User: I have an antibody Fv designed against a thioredoxin family protein from Sulfuricurvum sp. How does it sit?

Target: MFKYFVGLVCGVSLFAANIEVTSYDNVKKAIKNSSKYSVVVLGNDPCPFCKITMESVKKLDQKYNEKAQFFYINLDFNEEARSDYSVFATPNVLFFSADGKLLEQKIGGLNEIGFAKKIDSFGSK

Starting design: VH: QVQLQQSGAELVKPGASVKISCKASGVTFTDYIYNWVKQRPGKGLEWIGQINPRYGLTNYNGKFKGKATLTADKSSSTAYMQLSSLSSEDSAVYFCARTLNKGGPHGMAYWGQGTSVTVSS VL: DIQMTQTTSSLSASLGDRVTISCRASQDIDGQLNWYQQKPDGTVKLLIYYASYLQSGVPSRFSGSGSGTDYSLTISNLEQEDIATYFCQQDYNGKGTFGGGTKLEIK

A model of the two together, with the target as the first chain:
């Protein structure tokens, strides 16, 4: 039940950014069809740093959903992605512009503050 | 329980090479990344490099390029480090260490017992 | 290249004390910092990864904090087995650079 929620005014992070766990093929389609920046976490399992990175996206203020879309790709099931981005070890974080250009490939993960800083720095397309 | 077993101590002459081993057990060898770390007597830890045996990829501290060569043998679940053109500065204990799992840049969760290399004339 | 500095090379404390060991990176490393304990017999264990996450099996009296360039390892309620040298290590740029270490002794 939602009666306390209820939501609205209660606290920090009642509404947070979403990260979609999906395939590399789906991410490629989503980036080409998007008017937003795209943030792609390349991970696998088990991976403590990948988990930290995913949880950090979920803690972002939901306003970041307006600036960017967020994806997680498990490289164990998406070898083409590992090869295309020459991933030595997970995680890596990819940042794409709204028109699908790779802006940065970061080795390692990010925390909430790190994601916010990166996204704020890109601003617009 | 020991999950990384290193080869025994080495006494070698200047100018020679040595190859030390790190045998992994209890895990699927190719699921992890293996690091090598140097420690001279009374000194700190110094990262040499790493190998991802699933893909045959290596990554070195630039200071050790030309000095250290990392390899792996999947069939024996063993990582190797060869040190070439040995000098007294190479006298140290050398550790292998693996990541917690498939991921993580350098979180070295499990360490071998170390291999002592002594370079003397 | 990223340099890691542990300014305090040696530290003495009493049993039960709260001890803080500092580590500074030459640039922002975005929380990609690990802490290791090396016992006098030479054995090394991972304590903390990604600045503040506790490795499995490590006592909860160990904690890590920090961001940007400045990081700390805190040991609350110091115990005899905590006699060791503590190393920080960054892994932000794909290289695993260690700090110089801080040797902890019990008075």
């Amino acid at each position: 039940m939602f009666k306390y929620f209820v939501g609205l005014v209660c606290g920090v992070s009642l509404f947070a950014a979403n990260i979609e766990v999906t395939s590399y093929d789906n991410v490629k389609k989503a980036i080409k069809n998007s008017s937003k920046y795209s943030v792609v976490v390349l991970g696998n399992d088990p991976c403590p740093f990948c988990k930290i990175t995913m949880e950090s996206v979920k803690k972002l203020d939901q306003k970041y959903n307006e600036k960017a879309q967020f994806f997680y790709i498990n490289l164990d099931f998406n070898e083409e992605a590992r090869s295309d981005y020459s991933v030595f070890a997970t995680p890596n974080v990819l940042f794409f512009s709204a028109d699908g250009k790779l802006l940065e490939q970061k080795i390692g993960g990010l925390n909430e503050i790190g994601f916010a800083k990166k996204i704020d720095s890109f601003g617009s397309k | 329980q020991v999950q990384l077993q290193q080869s025994g101590a080495e006494l070698v002459k200047p100018g020679a090479s040595v190859k030390i081993s790190c045998k992994a057990s209890g895990v699927t060898f190719t699921d992890y990344i293996y690091n090598w770390v140097k420690q001279r007597p009374g000194k700190g830890l110094e990262w040499i490099g790493q190998i991802n045996p699933r893909y045959g990829l290596t990554n070195y501290n630039g200071k050790f390029k030309g000095k250290a060569t990392l390899t792996a043998d999947k069939s024996s679940s063993t990582a190797y480090m060869q040190l070439s053109s040995l000098s007294s500065e190479d006298s140290a204990v050398y550790f292998c260490a693996r990541t917690l799992n498939k991921g993580g840049p350098h979180g070295m969760a499990y360490w071998g017992q170390g291999t002592s290399v002594t370079v003397s004339s | 290249d990223i340099q890691m500095t542990q300014t305090t090379s040696s530290l003495s404390a009493s049993l039960g004390d709260r001890v803080t060991i500092s580590c500074r990176a030459s640039q922002d490393i975005d929380g990609q910092l690990n802490w290791y304990q090396q016992k006098p017999d030479g054995t090394v264990k991972l304590l903390i990864y990604y600045a503040s996450y506790l490795q499995s099996g490590v006592p909860s009296r160990f904690s890590g904090s920090g961001s940007g360039t400045d990081y700390s390892l805190t040991i609350s309620n110091l115990e005899q087995e905590d006699i060791a040298t503590y190393f920080c290590q960054q892994d932000y740029n794909g290289k695993g650079t260690f700090g110089g270490g801080t040797k902890l002794e019990i008075k």

Reply: All structures and effects here are model predictions, untested by experiment. Numbering is sequential along each chain: H: marks the heavy chain, L: the light, and target residues have no prefix.

H:I33, H:Q50, H:N52, H:L57 and H:N59 surround F88 in a target loop, while CDR-H3 reaches P48 and T90. L:Y49 and L:Y50 lie against F49, L:Q32 and L:Y92 meet K106, and L:D28 forms a salt bridge with K117.

User: H:N101 rests against C47 and P48, and L:D30 grazes K106, L110, N111 and G114. True or false: H:N101F with L:D30N is predicted to favor binding over this parent.

Reply: False; it is predicted to disfavor binding strongly. The mutant has no reliable docked position, so contacts cannot explain why.

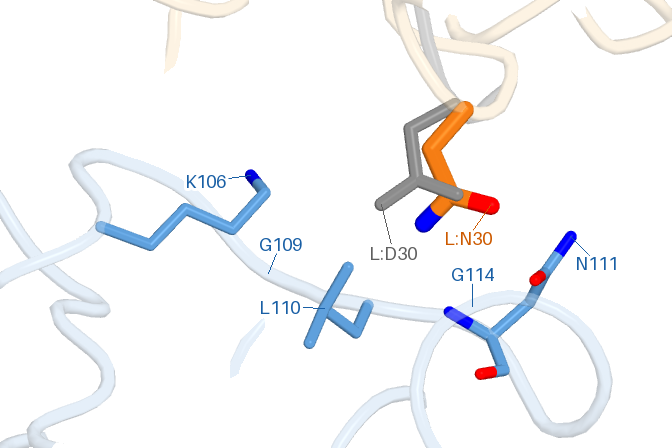
L:D30N near K106, L110 and N111, with the old side chain gray, the new one orange and target residues blue. In every panel, a dashed line is a polar contact in that particular model; a bond that most other predictions lack is treated as absent in the text.

User: H:Y55 leans on R82, and L:Y92 on K106. What do H:Y55K and L:Y92Q do to binding?

Reply: They greatly weaken predicted binding, and the placement is again uncertain. Both substitutions remove a ring from beside a positive side chain, and the lysine might also repel R82.

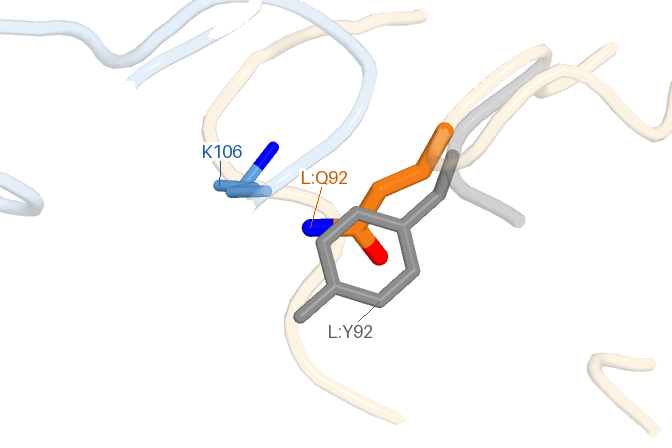
L:Y92Q beside K106.

User: H:G104 makes a backbone hydrogen bond with T90, while L:G31 has no lasting contact. Identify the impact of H:G104S with L:G31D.

Reply: Predicted binding strength increases, and this mutant becomes the parent. H:S104 only brushes F49, A89 and T90, but L:D31 hydrogen-bonds to N111. L:D30 also settles against N111, H:P105 meets A89, and L:Q32 bonds to the G109 backbone. A better hold on that loop may explain the gain, though neither substitution is isolated.

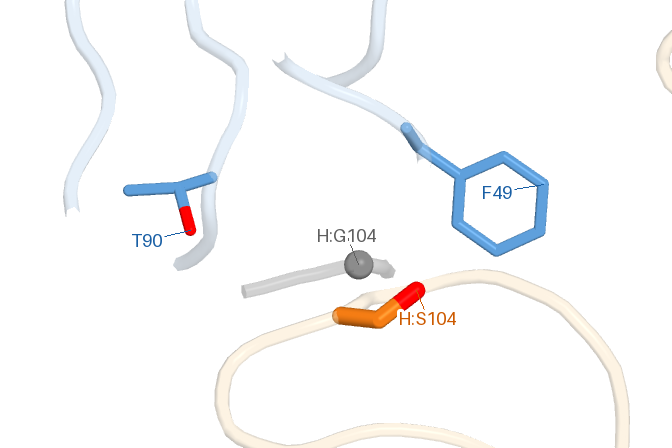
H:G104S near F49 and T90.

User: H:L57 touches F88, and L:Q32 hydrogen-bonds to K106 and the G109 backbone. Would H:L57Y with L:Q32H disrupt binding?

Reply: Yes, severely, in the prediction. Yet H:Y57 touches V87 and F88, and L:H32 keeps the glutamine's bonds while lying against G108 and G109. These contacts don't account for the loss.

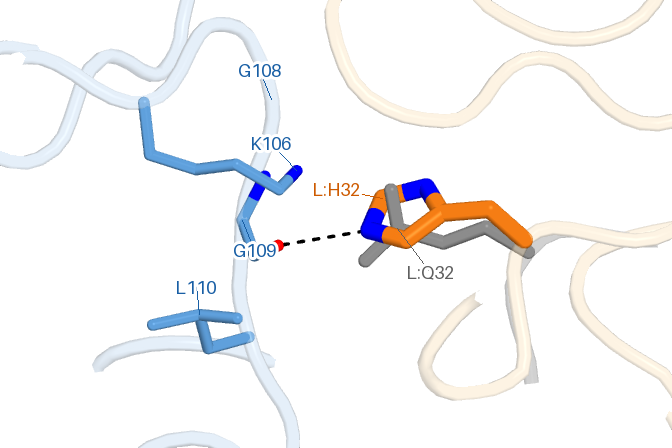
L:Q32H near K106, G108 and G109.

User: L:D30 sits against L110 and N111, and L:Y92 against K106 and L110. True or false: L:D30E with L:Y92S should favor binding.

Reply: False; modelled binding is much poorer. L:E30 keeps the same neighbors, but L:S92 offers only a bond from its backbone to K106, and L:N93 loses its hydrogen bonding to the I107 backbone. The missing ring may have steadied CDR-L3 against this strand.

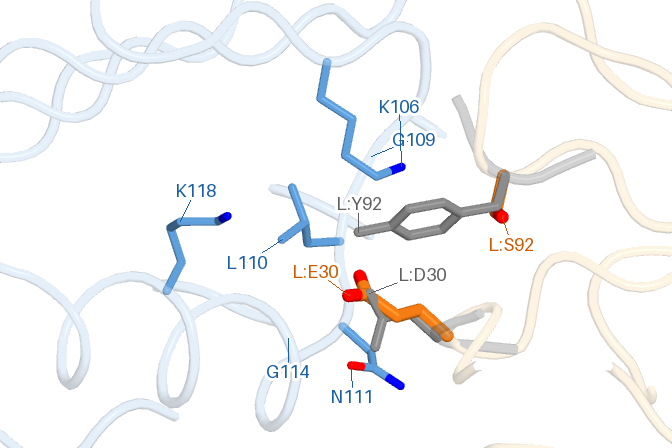
L:D30E and L:Y92S near K106, L110 and N111.

User: What do H:Y55F, at the R82 contact, and L:Y92A, at the K106 and L110 contact, do to binding?

Reply: They sharply weaken predicted binding. H:F55 still rests on R82, whereas L:A92 hardly reaches I107 and L:N93 again lets go. That points toward the lost L:Y92 ring, without excluding a role for the H:Y55 hydroxyl.

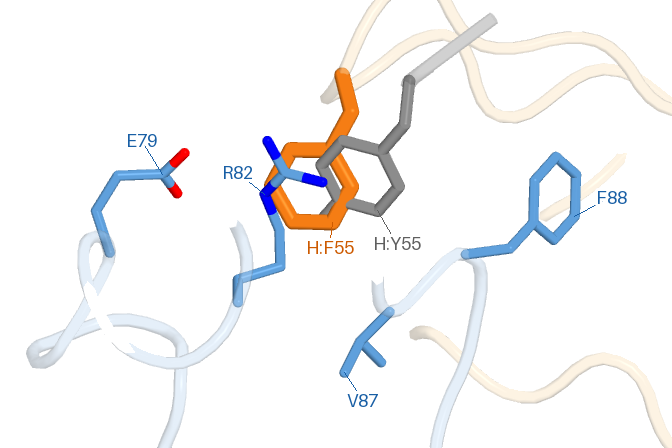
H:Y55F near R82 and F88.

User: H:I33 contacts F88 and A89, and the framework residue L:Y49 contacts F49. Identify the impact of H:I33R with L:Y49W.

Reply: Expected binding strength falls steeply, and no dependable arrangement emerges. Arginine puts charge against a nonpolar patch and tryptophan adds bulk, so either could be responsible.

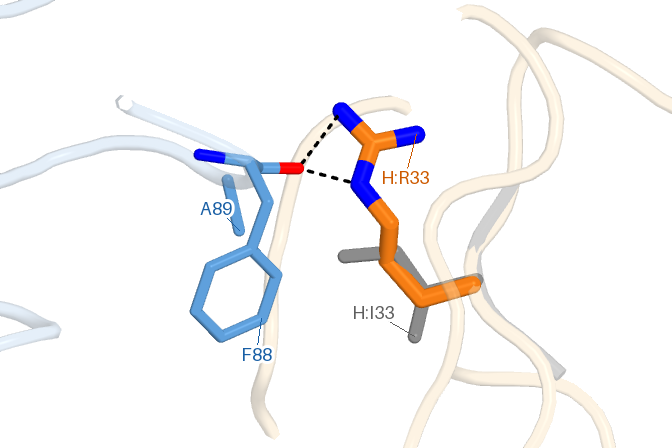
H:I33R beside F88 and A89.

User: L:D28 pairs with K117, and L:Y49 lies on F49. Would L:D28G with L:Y49R disrupt binding?

Reply: Yes, predicted binding is heavily disrupted. The docking is too uncertain to read, but giving up a salt bridge and an aromatic contact together is plausibly costly.

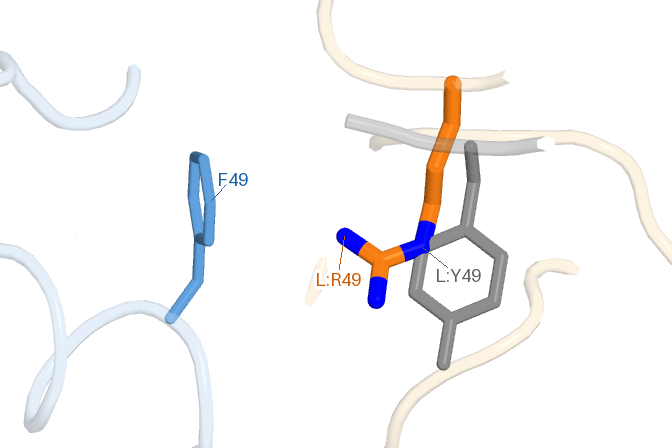
L:Y49R beside F49.

User: H:T58 skims F88, and H:S104 skims F49, A89 and T90. True or false: H:T58G with H:S104I should favor binding.

Reply: False; the prediction is far worse. H:G58 still skims F88, H:I104 packs against F49, and H:R54 and H:Y55 gain polar contacts with D45, D76 and N44. However, H:G103 loses its backbone bond with T90, H:N101 leaves P48, and L:D30 leaves N111. The branched isoleucine may displace CDR-H3, or the glycine may loosen CDR-H2.

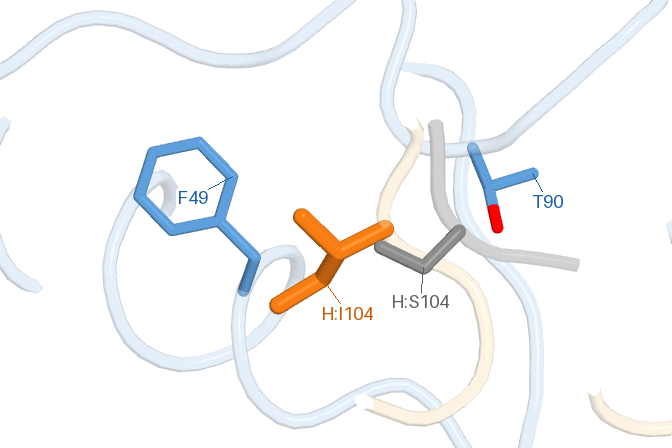
H:S104I near F49 and T90.

User: H:L57 touches F88, and H:P105 touches A89 and I107. What do H:L57S and H:P105L do to binding?

Reply: They weaken modelled binding considerably. Both new residues keep those partners and the L:Y92 backbone bonds to K106, but L:N93 releases I107. Serine probably covers F88 less well, and leucine may crowd the strand.

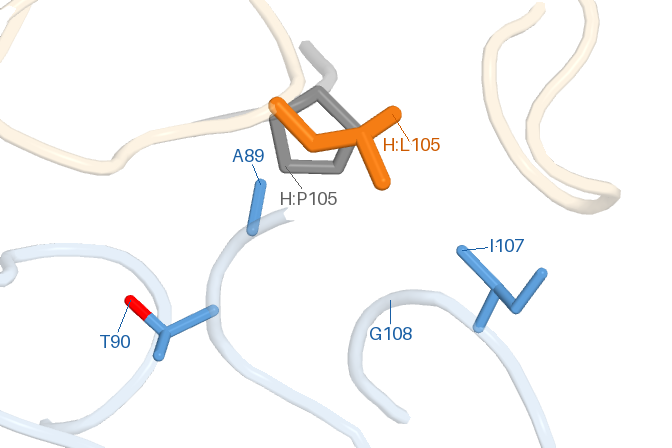
H:P105L near A89 and I107.

User: H:Y55 lies along R82, and L:D30 along L110 and N111. Identify the impact of H:Y55D with L:D30I.

Reply: Predicted binding strength decreases. H:D55 forms no salt bridge with R82 and only grazes V87, while L:I30 contacts N111 and G114. H:R54 now comes close to R82, so repulsion may add to the cost of losing the ring.

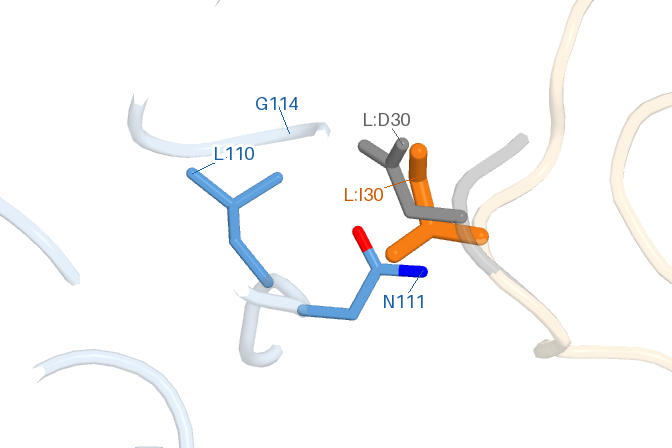
L:D30I near L110, N111 and G114.

User: H:Q50 adjoins F88, and H:P105 adjoins A89 and I107. Would H:Q50F with H:P105Y disrupt binding?

Reply: Yes, binding is predicted to suffer. H:F50 stays on F88, and H:Y105 adds contact with G108 and a bond to the I107 backbone. But H:I33 and H:N52 lose F88, and K106 trades its bond with L:Q32 for one with the L:Y92 backbone. The added rings may push their neighbors away.

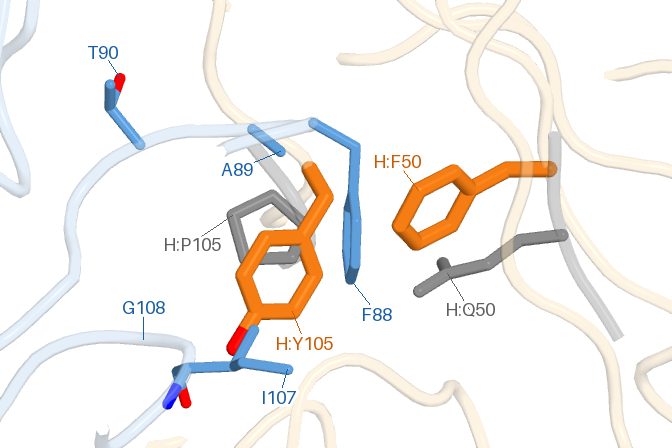
H:P105Y and H:Q50F near F88, A89 and I107.

User: H:N101 touches P48, and L:Y49 touches F49. True or false: H:N101F with L:Y49R should favor binding.

Reply: False; computed binding is far weaker. H:F101 moves onto F49, L:R49 finds no stable partner, and L:N93 detaches from I107. Arginine seems a poor replacement for the ring, though the substitutions act together.

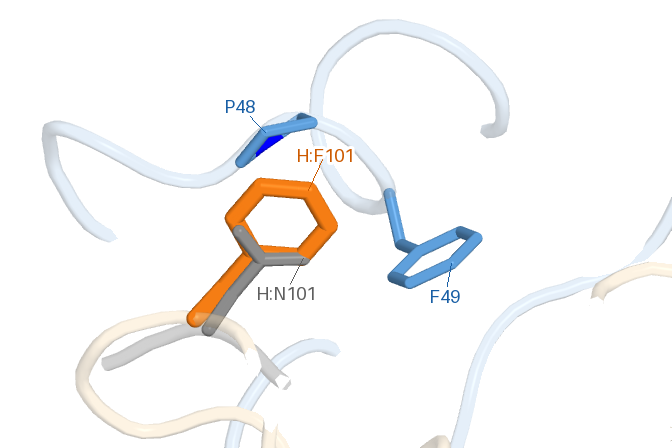
H:N101F near P48 and F49.

User: What does H:N101F, at the P48 contact, do when paired with H:P105T, at the A89 and I107 contact?

Reply: The pair greatly strengthens predicted binding, making a new parent. H:F101 spans P48 and F49, and H:T105 packs against F88. The L:Y92 backbone bonds to K106, and L:N93 loses its backbone-to-backbone link but still bonds to I107.

Phenylalanine suits that nonpolar patch, and a compact threonine may let CDR-H3 settle. Since H:N101F also appears in poor mutants, its effect seems to depend on the accompanying substitution, and neither change earns sole credit.

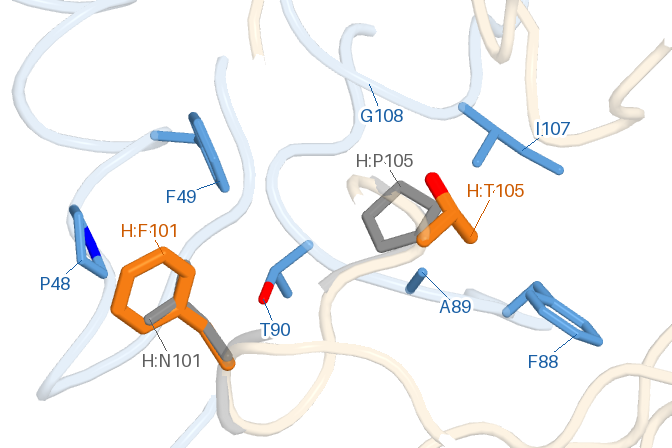
H:P105T and H:N101F near P48, F49 and F88.

User: Which design is best overall?

Reply: This mutant, carrying H:N101F, H:G104S, H:P105T and L:G31D. Its interface is confidently modelled, and its predicted binding is far better than the starting design's.

Final design: VH: QVQLQQSGAELVKPGASVKISCKASGVTFTDYIYNWVKQRPGKGLEWIGQINPRYGLTNYNGKFKGKATLTADKSSSTAYMQLSSLSSEDSAVYFCARTLFKGSTHGMAYWGQGTSVTVSS VL: DIQMTQTTSSLSASLGDRVTISCRASQDIDDQLNWYQQKPDGTVKLLIYYASYLQSGVPSRFSGSGSGTDYSLTISNLEQEDIATYFCQQDYNGKGTFGGGTKLEIK

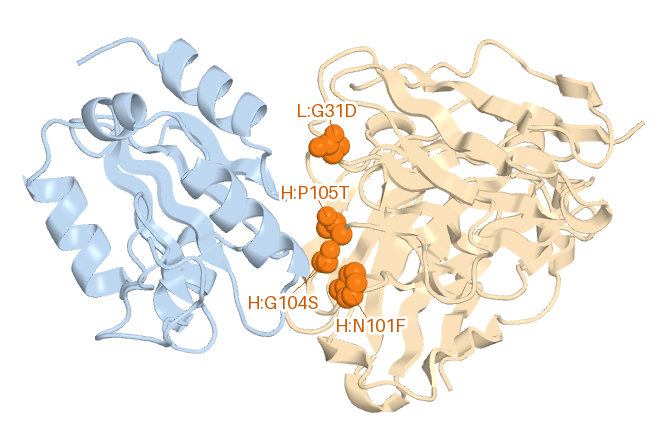
The whole final complex, with the target pale blue, the binder pale orange and side chains that differ from the start as orange spheres.

User: What does this target want from a binder?

Reply: The predictions favor covering its exposed aromatics. F88 takes uncharged side chains: H:I33, H:Q50, H:N52, H:L57, H:N59 and H:T105. F49 takes rings, including H:F101, L:Y49 and L:Y50. Between these patches, small residues at H:104 and H:105 accompany the H:G103 backbone bond to T90.

Around them, the predictions favor tyrosines at H:55 and L:92 against R82 and K106, and an acid at L:28 for K117. Hydrogen bonds run from L:D31 to N111, L:Q32 to K106 and G109, and L:N93 to I107.

They disfavor mutants that replace H:Y55, L:Y49 or L:Y92, put arginine against F49 or F88, or add bulky side chains at H:104 or H:105. Because substitutions come in pairs, each single-position preference remains an inference.